# Side-chain preferences of a minibinder against a DUF4258 domain

The surface covered by the binder runs from a helix near the target's N-terminus, across the partly hydrophobic face of a β-sheet, to a C-terminal stretch rich in aromatic residues. The target is a DUF4258 domain-containing protein from Halobacteriovoraceae, and the binder is a three-helix protein of 72 residues. Structures and mutational effects alike are computed predictions, not measurements.

Target sequence: MRTSEHAINRFKKRIGVELSYEELTEVETLISKQECSELVKWEKGNDVSVYKVKWRELTFYAIYNTEAEKIISFKNLDEDIYIDAEKYFNEY

Starting binder sequence: HLSSLSPGARRRAEVEIFNASRSMLSNIALEVSSDAEFEREAERGFRRMARQIPPELLPALERARRINLDLF

Computed backbone of the complex, before any changes:
């Protein structure tokens, strides 16, 4: 098993488009090749990074597990992303 | 031993809680087949963490839970 079904479900829910397994792999490849994707945040000490990705006519955030090299979720650009501990502490 | 953490030790513990919960959710997201399974496994994981950390840090765990669940 190599593709996160959770990620596909989140793309449909949050972006409004159904991804095939092949399309998810295509987006993952953009991240691994650093093409049409920009690292927004990476925190030392955990496996998760966030990329802003442009794929076809769509732009979105991809939540990426760096160790597994797999997208595990997605978010719409209008949604808040709290991806570092600094923001977590500064609000509390 | 009843202890009050120094400010630096408290901040380090809160960072560890945040990072541990994020890694836990990431691993769950890689394994589950449905949203219902994700929610159940996440809840189970947070309950486990809650039993393993000092009560004074439970508010930090709740904040980490809300922020990290929203991310996934």
């Amino acid at each position: 098993m190599r593709t996160s079904e959770h990620a596909i479900n989140r793309f449909k829910k949050r972006i409004g488009v159904e991804l095939s397994y092949e399309e998810l792999t295509e987006v993952e490849t953009l991240i691994s090749k650093q093409e049409c994707s920009e690292l927004v945040k990476w925190e030392k000490g955990n496996d998760v990074s966030v990329y802003k990705v442009k794929w076809r006519e769509l732009t979105f955030y991809a939540i990426y597990n760096t160790e597994a090299e797999k997208i595990i979720s997605f978010k719409n650009l209008d949604e808040d992303i709290y991806i570092d501990a600094e923001k977590y502490f500064n609000e509390y | 031993h009843l202890s009050s953490l120094s400010p630096g030790a408290r901040r380090r513990a809160e960072v560890e809680i945040f990072n541990a919960s994020r890694s836990m959710l990431s691993n769950i997201a890689l394994e589950v087949s449905s949203d219902a399974e994700f929610e159940r496994e996440a809840e189970r994981g947070f309950r486990r963490m809650a039993r393993q950390i000092p009560p004074e840090l439970l508010p930090a765990l709740e904040r980490a839970r809300r922020i990290n669940l929203d991310l996934f």

At the outset, the binder's first helix stretches from target Phe89 past Val48 to His6. Its second helix offers Asp35 to target Arg10, and its third leads into a C-terminus that lies against target Ile63, Ile72 and Lys75. Every mutation below is in the binder, and each trial is compared with the parent, the best design up to that point.

## Ser33Glu + Ile67Val + Phe72Leu

For predicted binding to the target, Ser33Glu + Ile67Val + Phe72Leu is beneficial. The terminal Leu72 keeps phenylalanine's contact with target Ile72 and adds Ile63, although a backbone hydrogen bond to target Arg14 is lost. Leucine may fit this aliphatic patch more closely than a flat ring. Val67 retains target Tyr82 and Tyr88, and Glu33, in a loop, only grazes the target. All three are carried forward, their contributions unresolved.

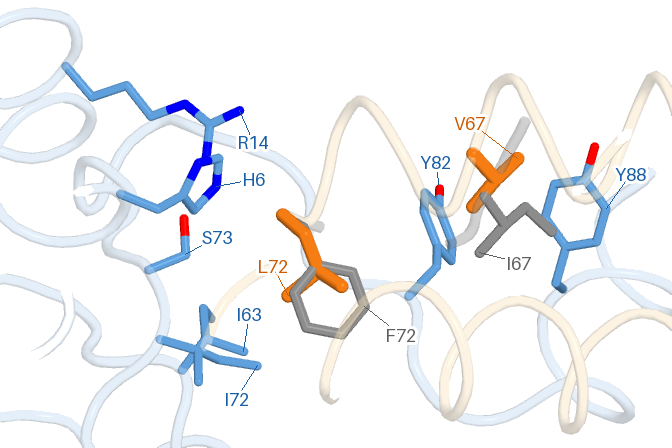
Phe72Leu and Ile67Val near target Ile63, Ile72, Tyr82 and Tyr88, with old side chains in gray, new ones in orange and target residues in blue. In every panel, a dashed line is a polar contact in that particular model; a bond that most other predictions lack is treated as absent in the text.

## Phe18Arg + Arg22Leu + Arg63Glu

Placed in the parent, Phe18Arg + Arg22Leu + Arg63Glu shifts predicted binding favorably. In the first helix, Arg18 trades packing on target Ile83 and Ala85 for a salt bridge to Glu43 and contact with Phe89. Leu22 gives up arginine's hydrogen bonds but stays on target Val48, a natural hydrophobic partner, while binder Asn19 gains hydrogen bonds to target Asn46 and the Lys44 backbone. Glu63 makes no lasting contact. This design becomes the parent.

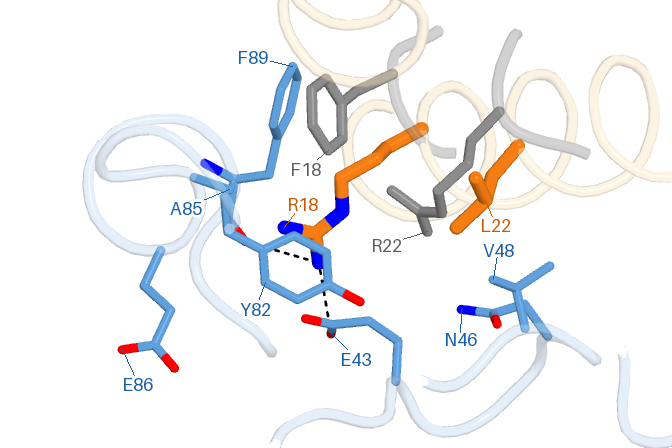
Phe18Arg and Arg22Leu beside target Glu43, Asn46, Val48 and Phe89.

## Glu31Trp + Phe38Ser + Glu63Phe

In short, Glu31Trp + Phe38Ser + Glu63Phe likely binds far worse. In the parent, the Glu31 backbone hydrogen-bonds to target Arg2 and Phe38 rests on target His6. The variant cannot be placed reliably on the target, so its contacts offer no explanation, and it is discarded.

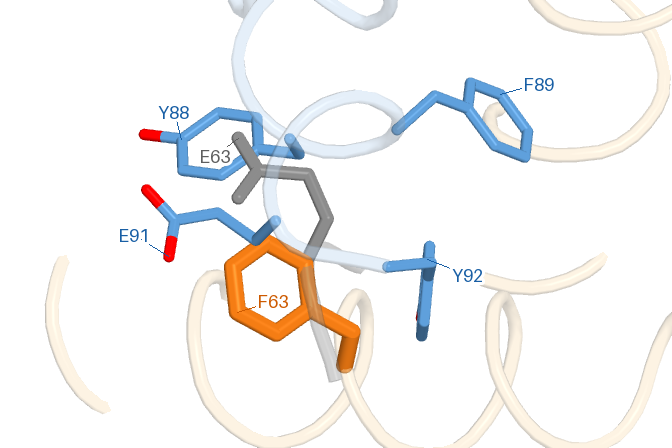
Glu63Phe with target Tyr88, Phe89, Glu91 and Tyr92.

## Arg11Gln + Arg18His + Ser34His

Arg11Gln + Arg18His + Ser34His is essentially inconsequential for predicted binding. His18 replaces the salt bridge to target Glu43 with a hydrogen bond, and leans on Tyr88 instead of Phe89. Gln11 and His34 merely brush the target. A full positive charge at position 18 therefore seems dispensable. The parent is retained.

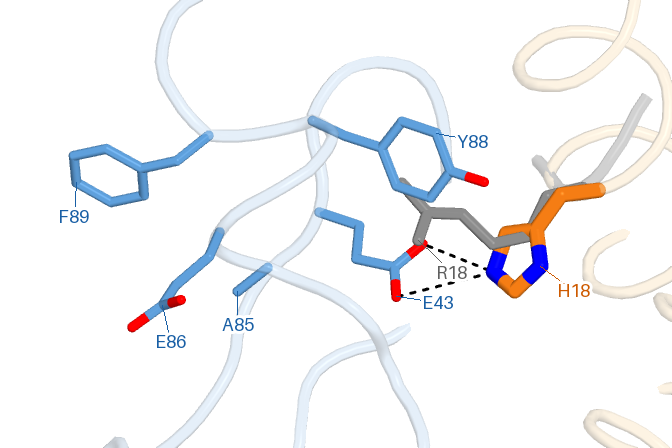
Arg18His among target Glu43, Tyr88 and Phe89.

## Arg11Ala + Glu63Asp + Asp70Val

Introducing Arg11Ala + Glu63Asp + Asp70Val shifts predicted binding unfavorably. Positions 11 and 63 have no stable contact before or after. Val70, at the end of the third helix, cannot form aspartate's salt bridge to target Lys75, and the backbone hydrogen bonds from binder positions 70 and 71 to target Arg14 disappear. Losing an acid at this basic site is the plausible cause, and the parent stays.

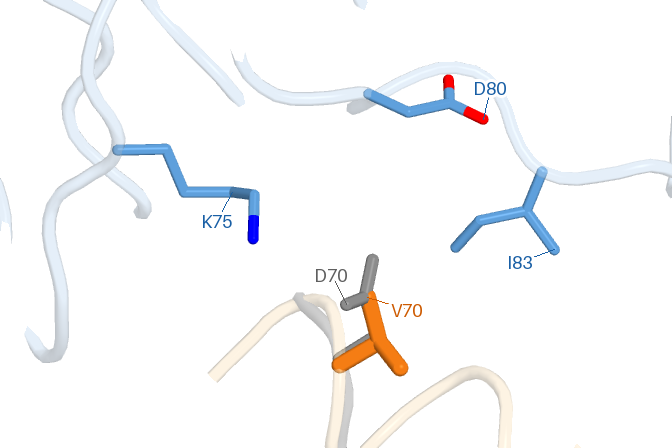
Asp70Val next to target Lys75, Asp80 and Ile83.

## Asp70Asn + Leu71Thr + Leu72Phe

The prediction for Asp70Asn + Leu71Thr + Leu72Phe is much weaker binding. The backbone hydrogen bonds survive, but neutral Asn70 lacks the salt bridge to target Lys75, and both Thr71 and Phe72 lose target Ile63, the ring touching Val48 instead. Backbone bonding alone appears insufficient when charge pairing and packing go together. None of the three is kept.

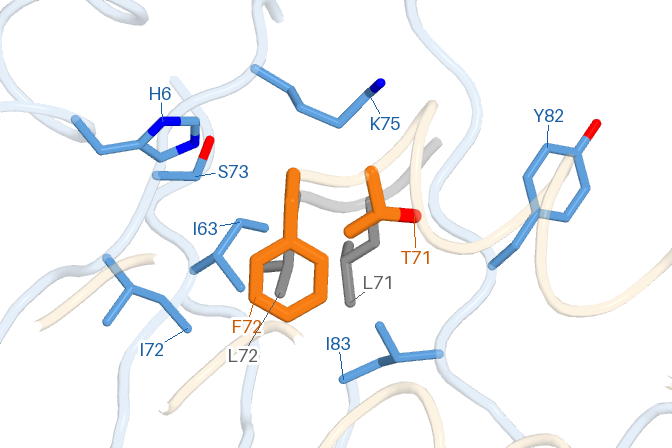
Leu72Phe and Leu71Thr near target Ile63, Ile72 and Lys75.

## Leu22Ile + Glu63Met + Leu72Phe

For modelled binding, Leu22Ile + Glu63Met + Leu72Phe is harmful. Ile22 keeps target Val48 and adds Asn46, while Met63 remains off the interface. Phe72 again loses target Ile63, and binder Ala29 parts from target Ile72. Looser packing on the two isoleucines may account for the decline. The parent is unchanged.

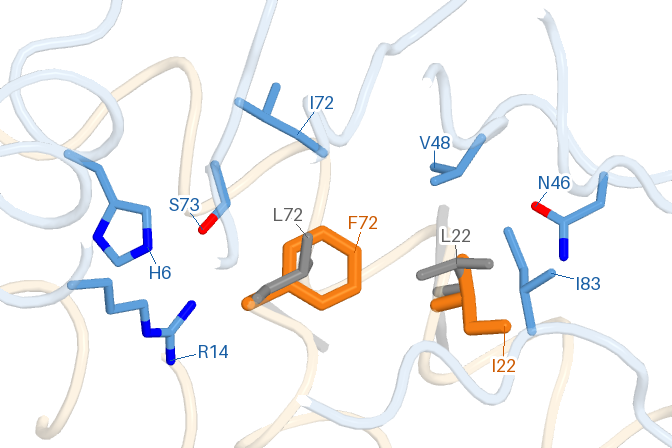
Leu72Phe and Leu22Ile with target Asn46, Val48 and Ile72.

## Glu14Ala + Leu22Phe + Ser26Asn

In the parent, Glu14Ala + Leu22Phe + Ser26Asn moves predicted binding sharply downward. Ala14 gains contact with target Phe89, Phe22 stays on Val48, and Asn26 preserves serine's hydrogen bond to target Asn65. Asn26 also reaches target Ile72, which binder Ala29 loses. Larger side chains may crowd the first helix against the sheet, but the contacts hardly explain so large a loss. The variant is dropped.

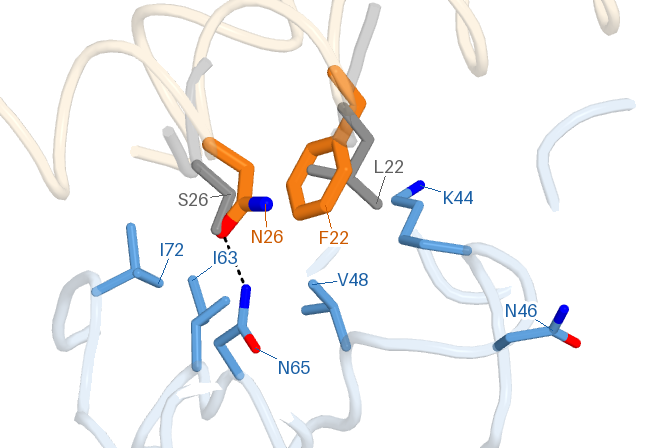
Ser26Asn and Leu22Phe facing target Val48, Asn65 and Ile72.

## Leu30Asn + Ser34Tyr + Leu71Tyr

Much poorer binding is the likely result of Leu30Asn + Ser34Tyr + Leu71Tyr. Tyr71 keeps target Ile63 and extends to Lys75, Ile81 and Ile83, while Tyr34 remains peripheral. However, polar Asn30 exchanges leucine's packing on target Lys70 and Ile72 for Ala68, and binder Asn19 loses its hydrogen bonds. These losses may outweigh the wider reach of tyrosine. The parent stands.

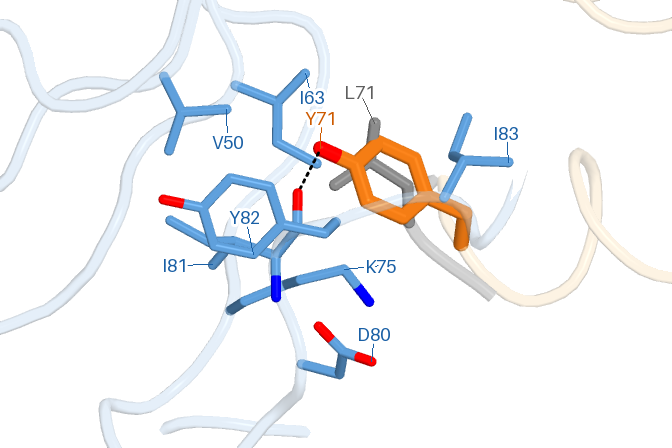
Leu71Tyr among target Ile63, Lys75, Ile81 and Ile83.

## Ala29Phe + Phe38Leu + Leu72Val

Ala29Phe + Phe38Leu + Leu72Val is detrimental to predicted binding. Bulky Phe29 keeps target His6 but loses Ile72, and its backbone hydrogen bond moves from target Ser4 to Thr3. Leu38 no longer reaches target His6, and Val72 touches neither isoleucine. The binder also shifts and loses its salt bridge to target Arg10, making the cause hard to localize. The mutations are not retained.

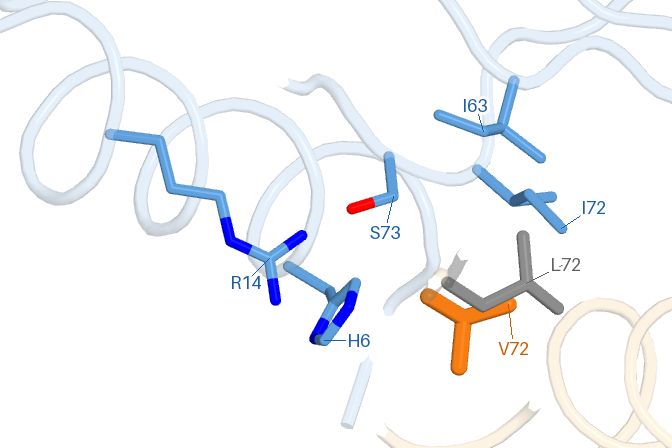
Leu72Val near target His6, Ile63 and Ile72.

## Glu31Asp + Ala60Ile + Leu72Tyr

Adding Glu31Asp + Ala60Ile + Leu72Tyr shifts expected binding strongly for the worse. Ile60, in the third helix, gains target Phe89, but Asp31 loses the backbone bond to Arg2 and Tyr72 loses Ile63. Binder Leu22 and Ala29 also leave target Val48 and Ile72, respectively, suggesting that the terminal ring unsettles nearby packing. The parent is kept.

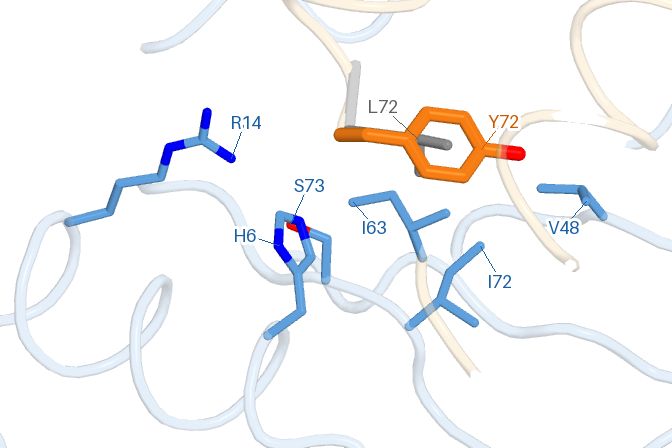
Leu72Tyr with target Val48, Ile63 and Ile72.

## Ala60Gly + Arg66Asn + Leu72Phe

In brief, Ala60Gly + Arg66Asn + Leu72Phe probably binds far worse. Here Phe72 touches both target Ile63 and Ile72, although binder Ala29 again loses the latter. Positions 60 and 66 make no lasting contact in either design, but glycine and asparagine are poor helix formers and could weaken the third helix. The ring cannot be blamed alone, and the variant is set aside.

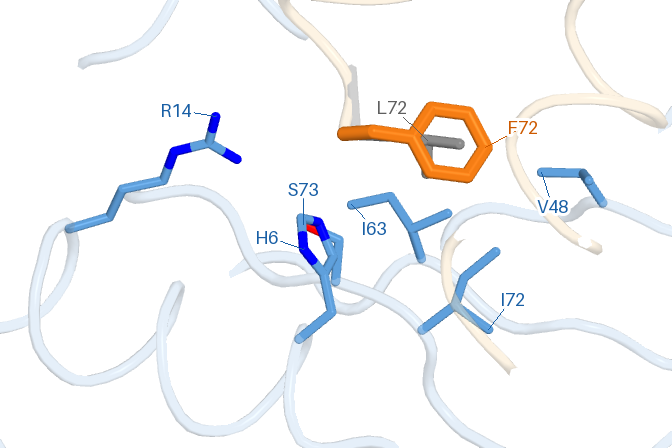
Leu72Phe beside target Arg14, Ile63 and Ile72.

## Glu31Gln + Asp35Ser + Arg66Ile

For predicted binding, Glu31Gln + Asp35Ser + Arg66Ile makes little difference. Ser35 gives up salt bridges to target Arg10 and Lys13 and hydrogen-bonds to His6. Binder Glu39, one turn along the second helix, now pairs with target Arg10 and may compensate. Gln31 loses the bond to target Arg2, while Ile66 gains Tyr88. The parent remains.

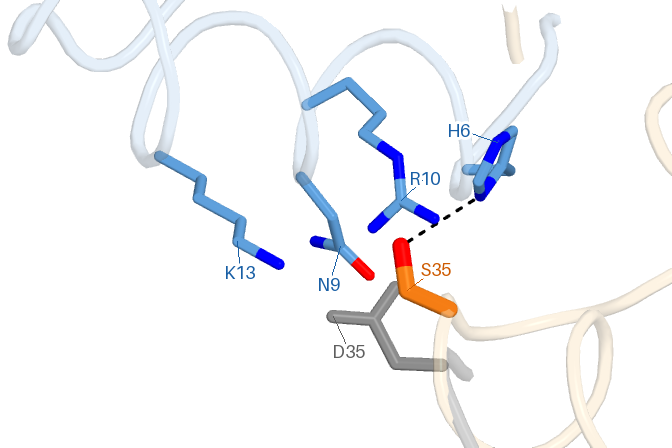
Asp35Ser facing target His6, Arg10 and Lys13.

## Val15His + Glu31Val + Leu58Phe

Placed in the parent, Val15His + Glu31Val + Leu58Phe moves predicted binding in a favorable direction. His15, in the first helix, rests on target Phe89 as valine did, now ring against ring. Val31 loses the bond to target Arg2, and position 58 stays off the interface. Binder Asp70 gains packing and a hydrogen bond with target Tyr82, so the benefit may be partly indirect. All three enter the new parent.

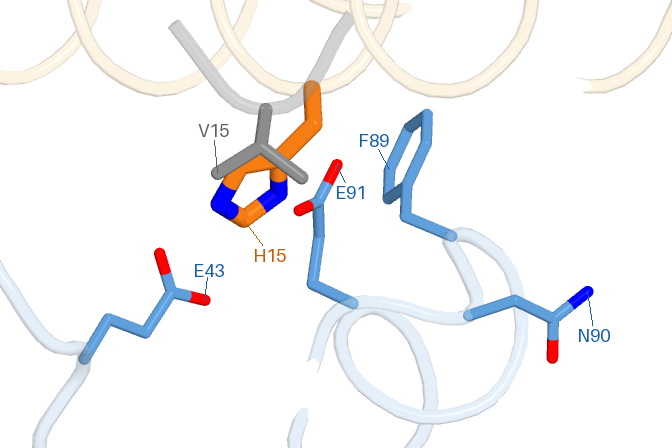
Val15His near target Glu43, Phe89 and Glu91.

## His15Arg + Arg18Phe + Leu72Phe

The outlook for His15Arg + Arg18Phe + Leu72Phe is much weaker predicted binding. Arg15 leaves target Phe89, and Phe18 exchanges the Glu43 salt bridge for added packing on Ile83. Phe72 holds both target isoleucines and adds Val48, yet binder Ala29 loses target Ile72 and binder Asp70 loses target Tyr82. The losses are too dispersed to assign to one mutation, and none is adopted.

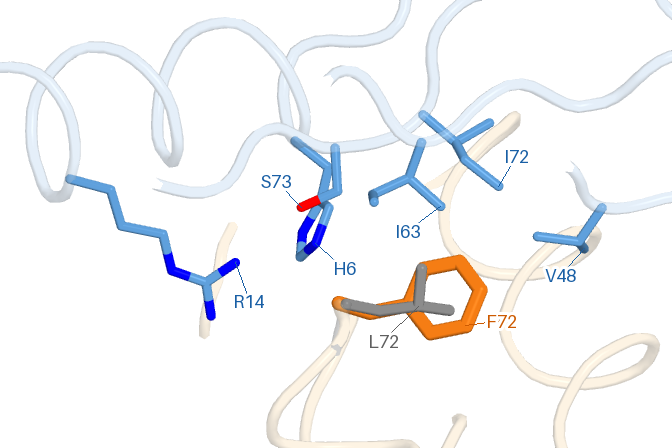
Leu72Phe against target Val48, Ile63 and Ile72.

## Arg12Lys + Ala29Lys + Leu71Val

Arg12Lys + Ala29Lys + Leu71Val is very harmful to modelled binding. The shorter Val71 keeps target Ile63 and Tyr82 but loses Ile81. Lys29, like Phe29 earlier, moves its backbone bond from target Ser4 to Thr3, suggesting little room at this position. Position 12 is marginal either way, but the salt bridges to target Glu43 and Arg10 both vanish. The parent is retained.

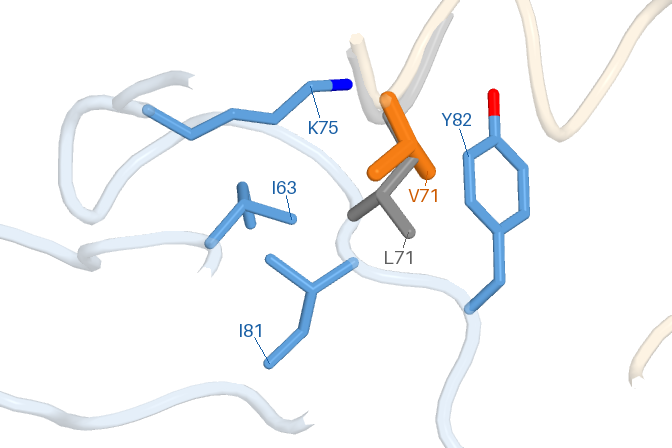
Leu71Val with target Ile63, Ile81 and Tyr82.

## Leu30Gly + Glu33Ile + Leu69Ala

Introducing Leu30Gly + Glu33Ile + Leu69Ala shifts predicted binding steeply downward. Gly30 replaces packing on target Ala68, Lys70 and Ile72 with a backbone hydrogen bond to Lys70. Ile33 forfeits the salt bridge that glutamate makes to target Arg2 in this parent, while position 69 only skims Arg14 in both designs. As with Asn30, removal of the leucine is a likely contributor. The parent stays.

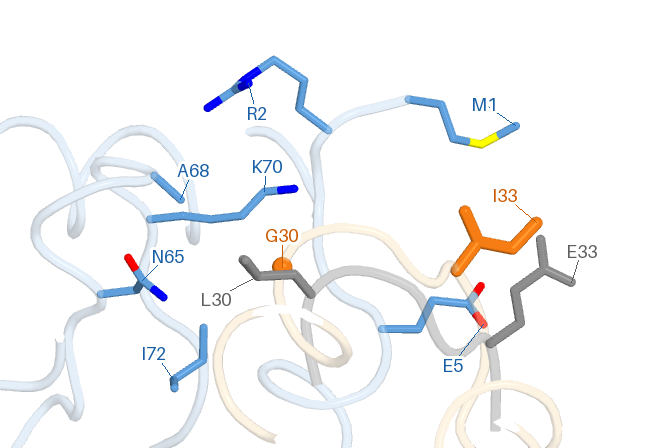
Leu30Gly and Glu33Ile near target Arg2, Ala68, Lys70 and Ile72.

## Arg18Phe + Asp35Glu + Leu72Ala

Arg18Phe + Asp35Glu + Leu72Ala likely leaves binding about where it was. Phe18 loses target Glu43 and Phe89 and lies on Asp84 and Ala85. Glu35 keeps target Arg10 and adds hydrogen bonds to His6 and Asn9. Ala72 retains its backbone bonds but no packing, and the binder shifts, bringing Ser26 onto target Ile72. Either the new contacts compensate or the terminal leucine is not essential. The parent is not replaced.

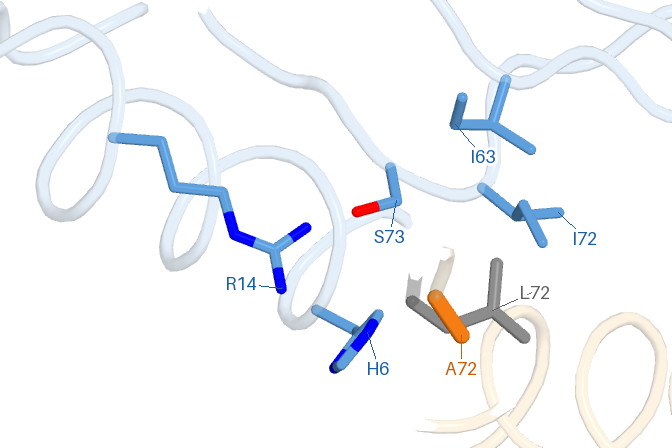
Leu72Ala beside target His6, Ile63, Ile72 and Ser73.

## What the predictions favor on this surface

The best design overall is the parent established by Val15His + Glu31Val + Leu58Phe, which also carries Ser33Glu + Ile67Val + Phe72Leu and Phe18Arg + Arg22Leu + Arg63Glu. Its interface is confidently modelled, and it is predicted to bind far better than the starting design.

Final binder sequence: HLSSLSPGARRRAEHEIRNASLSMLSNIALVVESDAEFEREAERGFRRMARQIPPELFPALEEARRVNLDLL

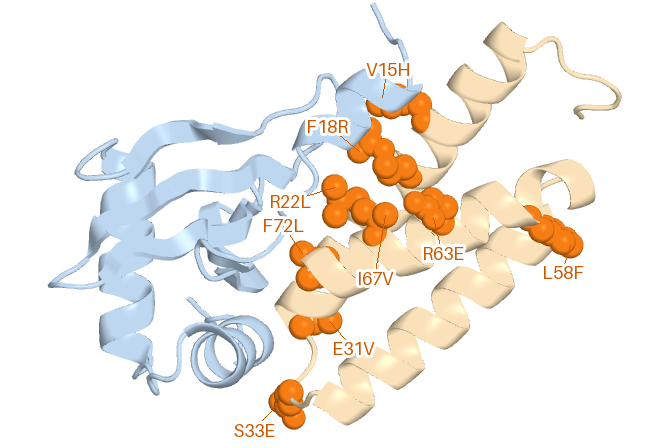
The final complex, with the target in pale blue, the binder in pale orange and side chains that differ from the start as orange spheres.

Because mutations were always made in groups, preferences at single positions remain inferences. Over the target's sheet, the predictions favor leucines: binder position 22 on Val48, 30 on Ala68, Lys70 and Ile72, and 71 on Ile63, Ile81 and Tyr82. Between them they favor small residues, with binder Ser26 bonding to target Asn65 and Ala29 close against target His6 and Ile72. Position 72 supplies backbone hydrogen bonds to target His6, Arg10 and Ser73, and is best modelled as leucine, although alanine is tolerated in one combination.

Around this core, the predictions favor an acid at binder position 70 for target Lys75, and one at 35 or nearby for target Arg10. In the best design, binder Glu33 also pairs with target Arg2, while binder Phe38 and His15 rest on target His6 and Phe89, respectively. Binder Arg18 pairs with target Glu43 but appears replaceable.

The changes to avoid are those that repeatedly accompany weaker predicted binding: an aromatic ring at binder position 72, bulk at 29, loss of the charge at 70, and replacement of the leucines at 22, 30 or 71.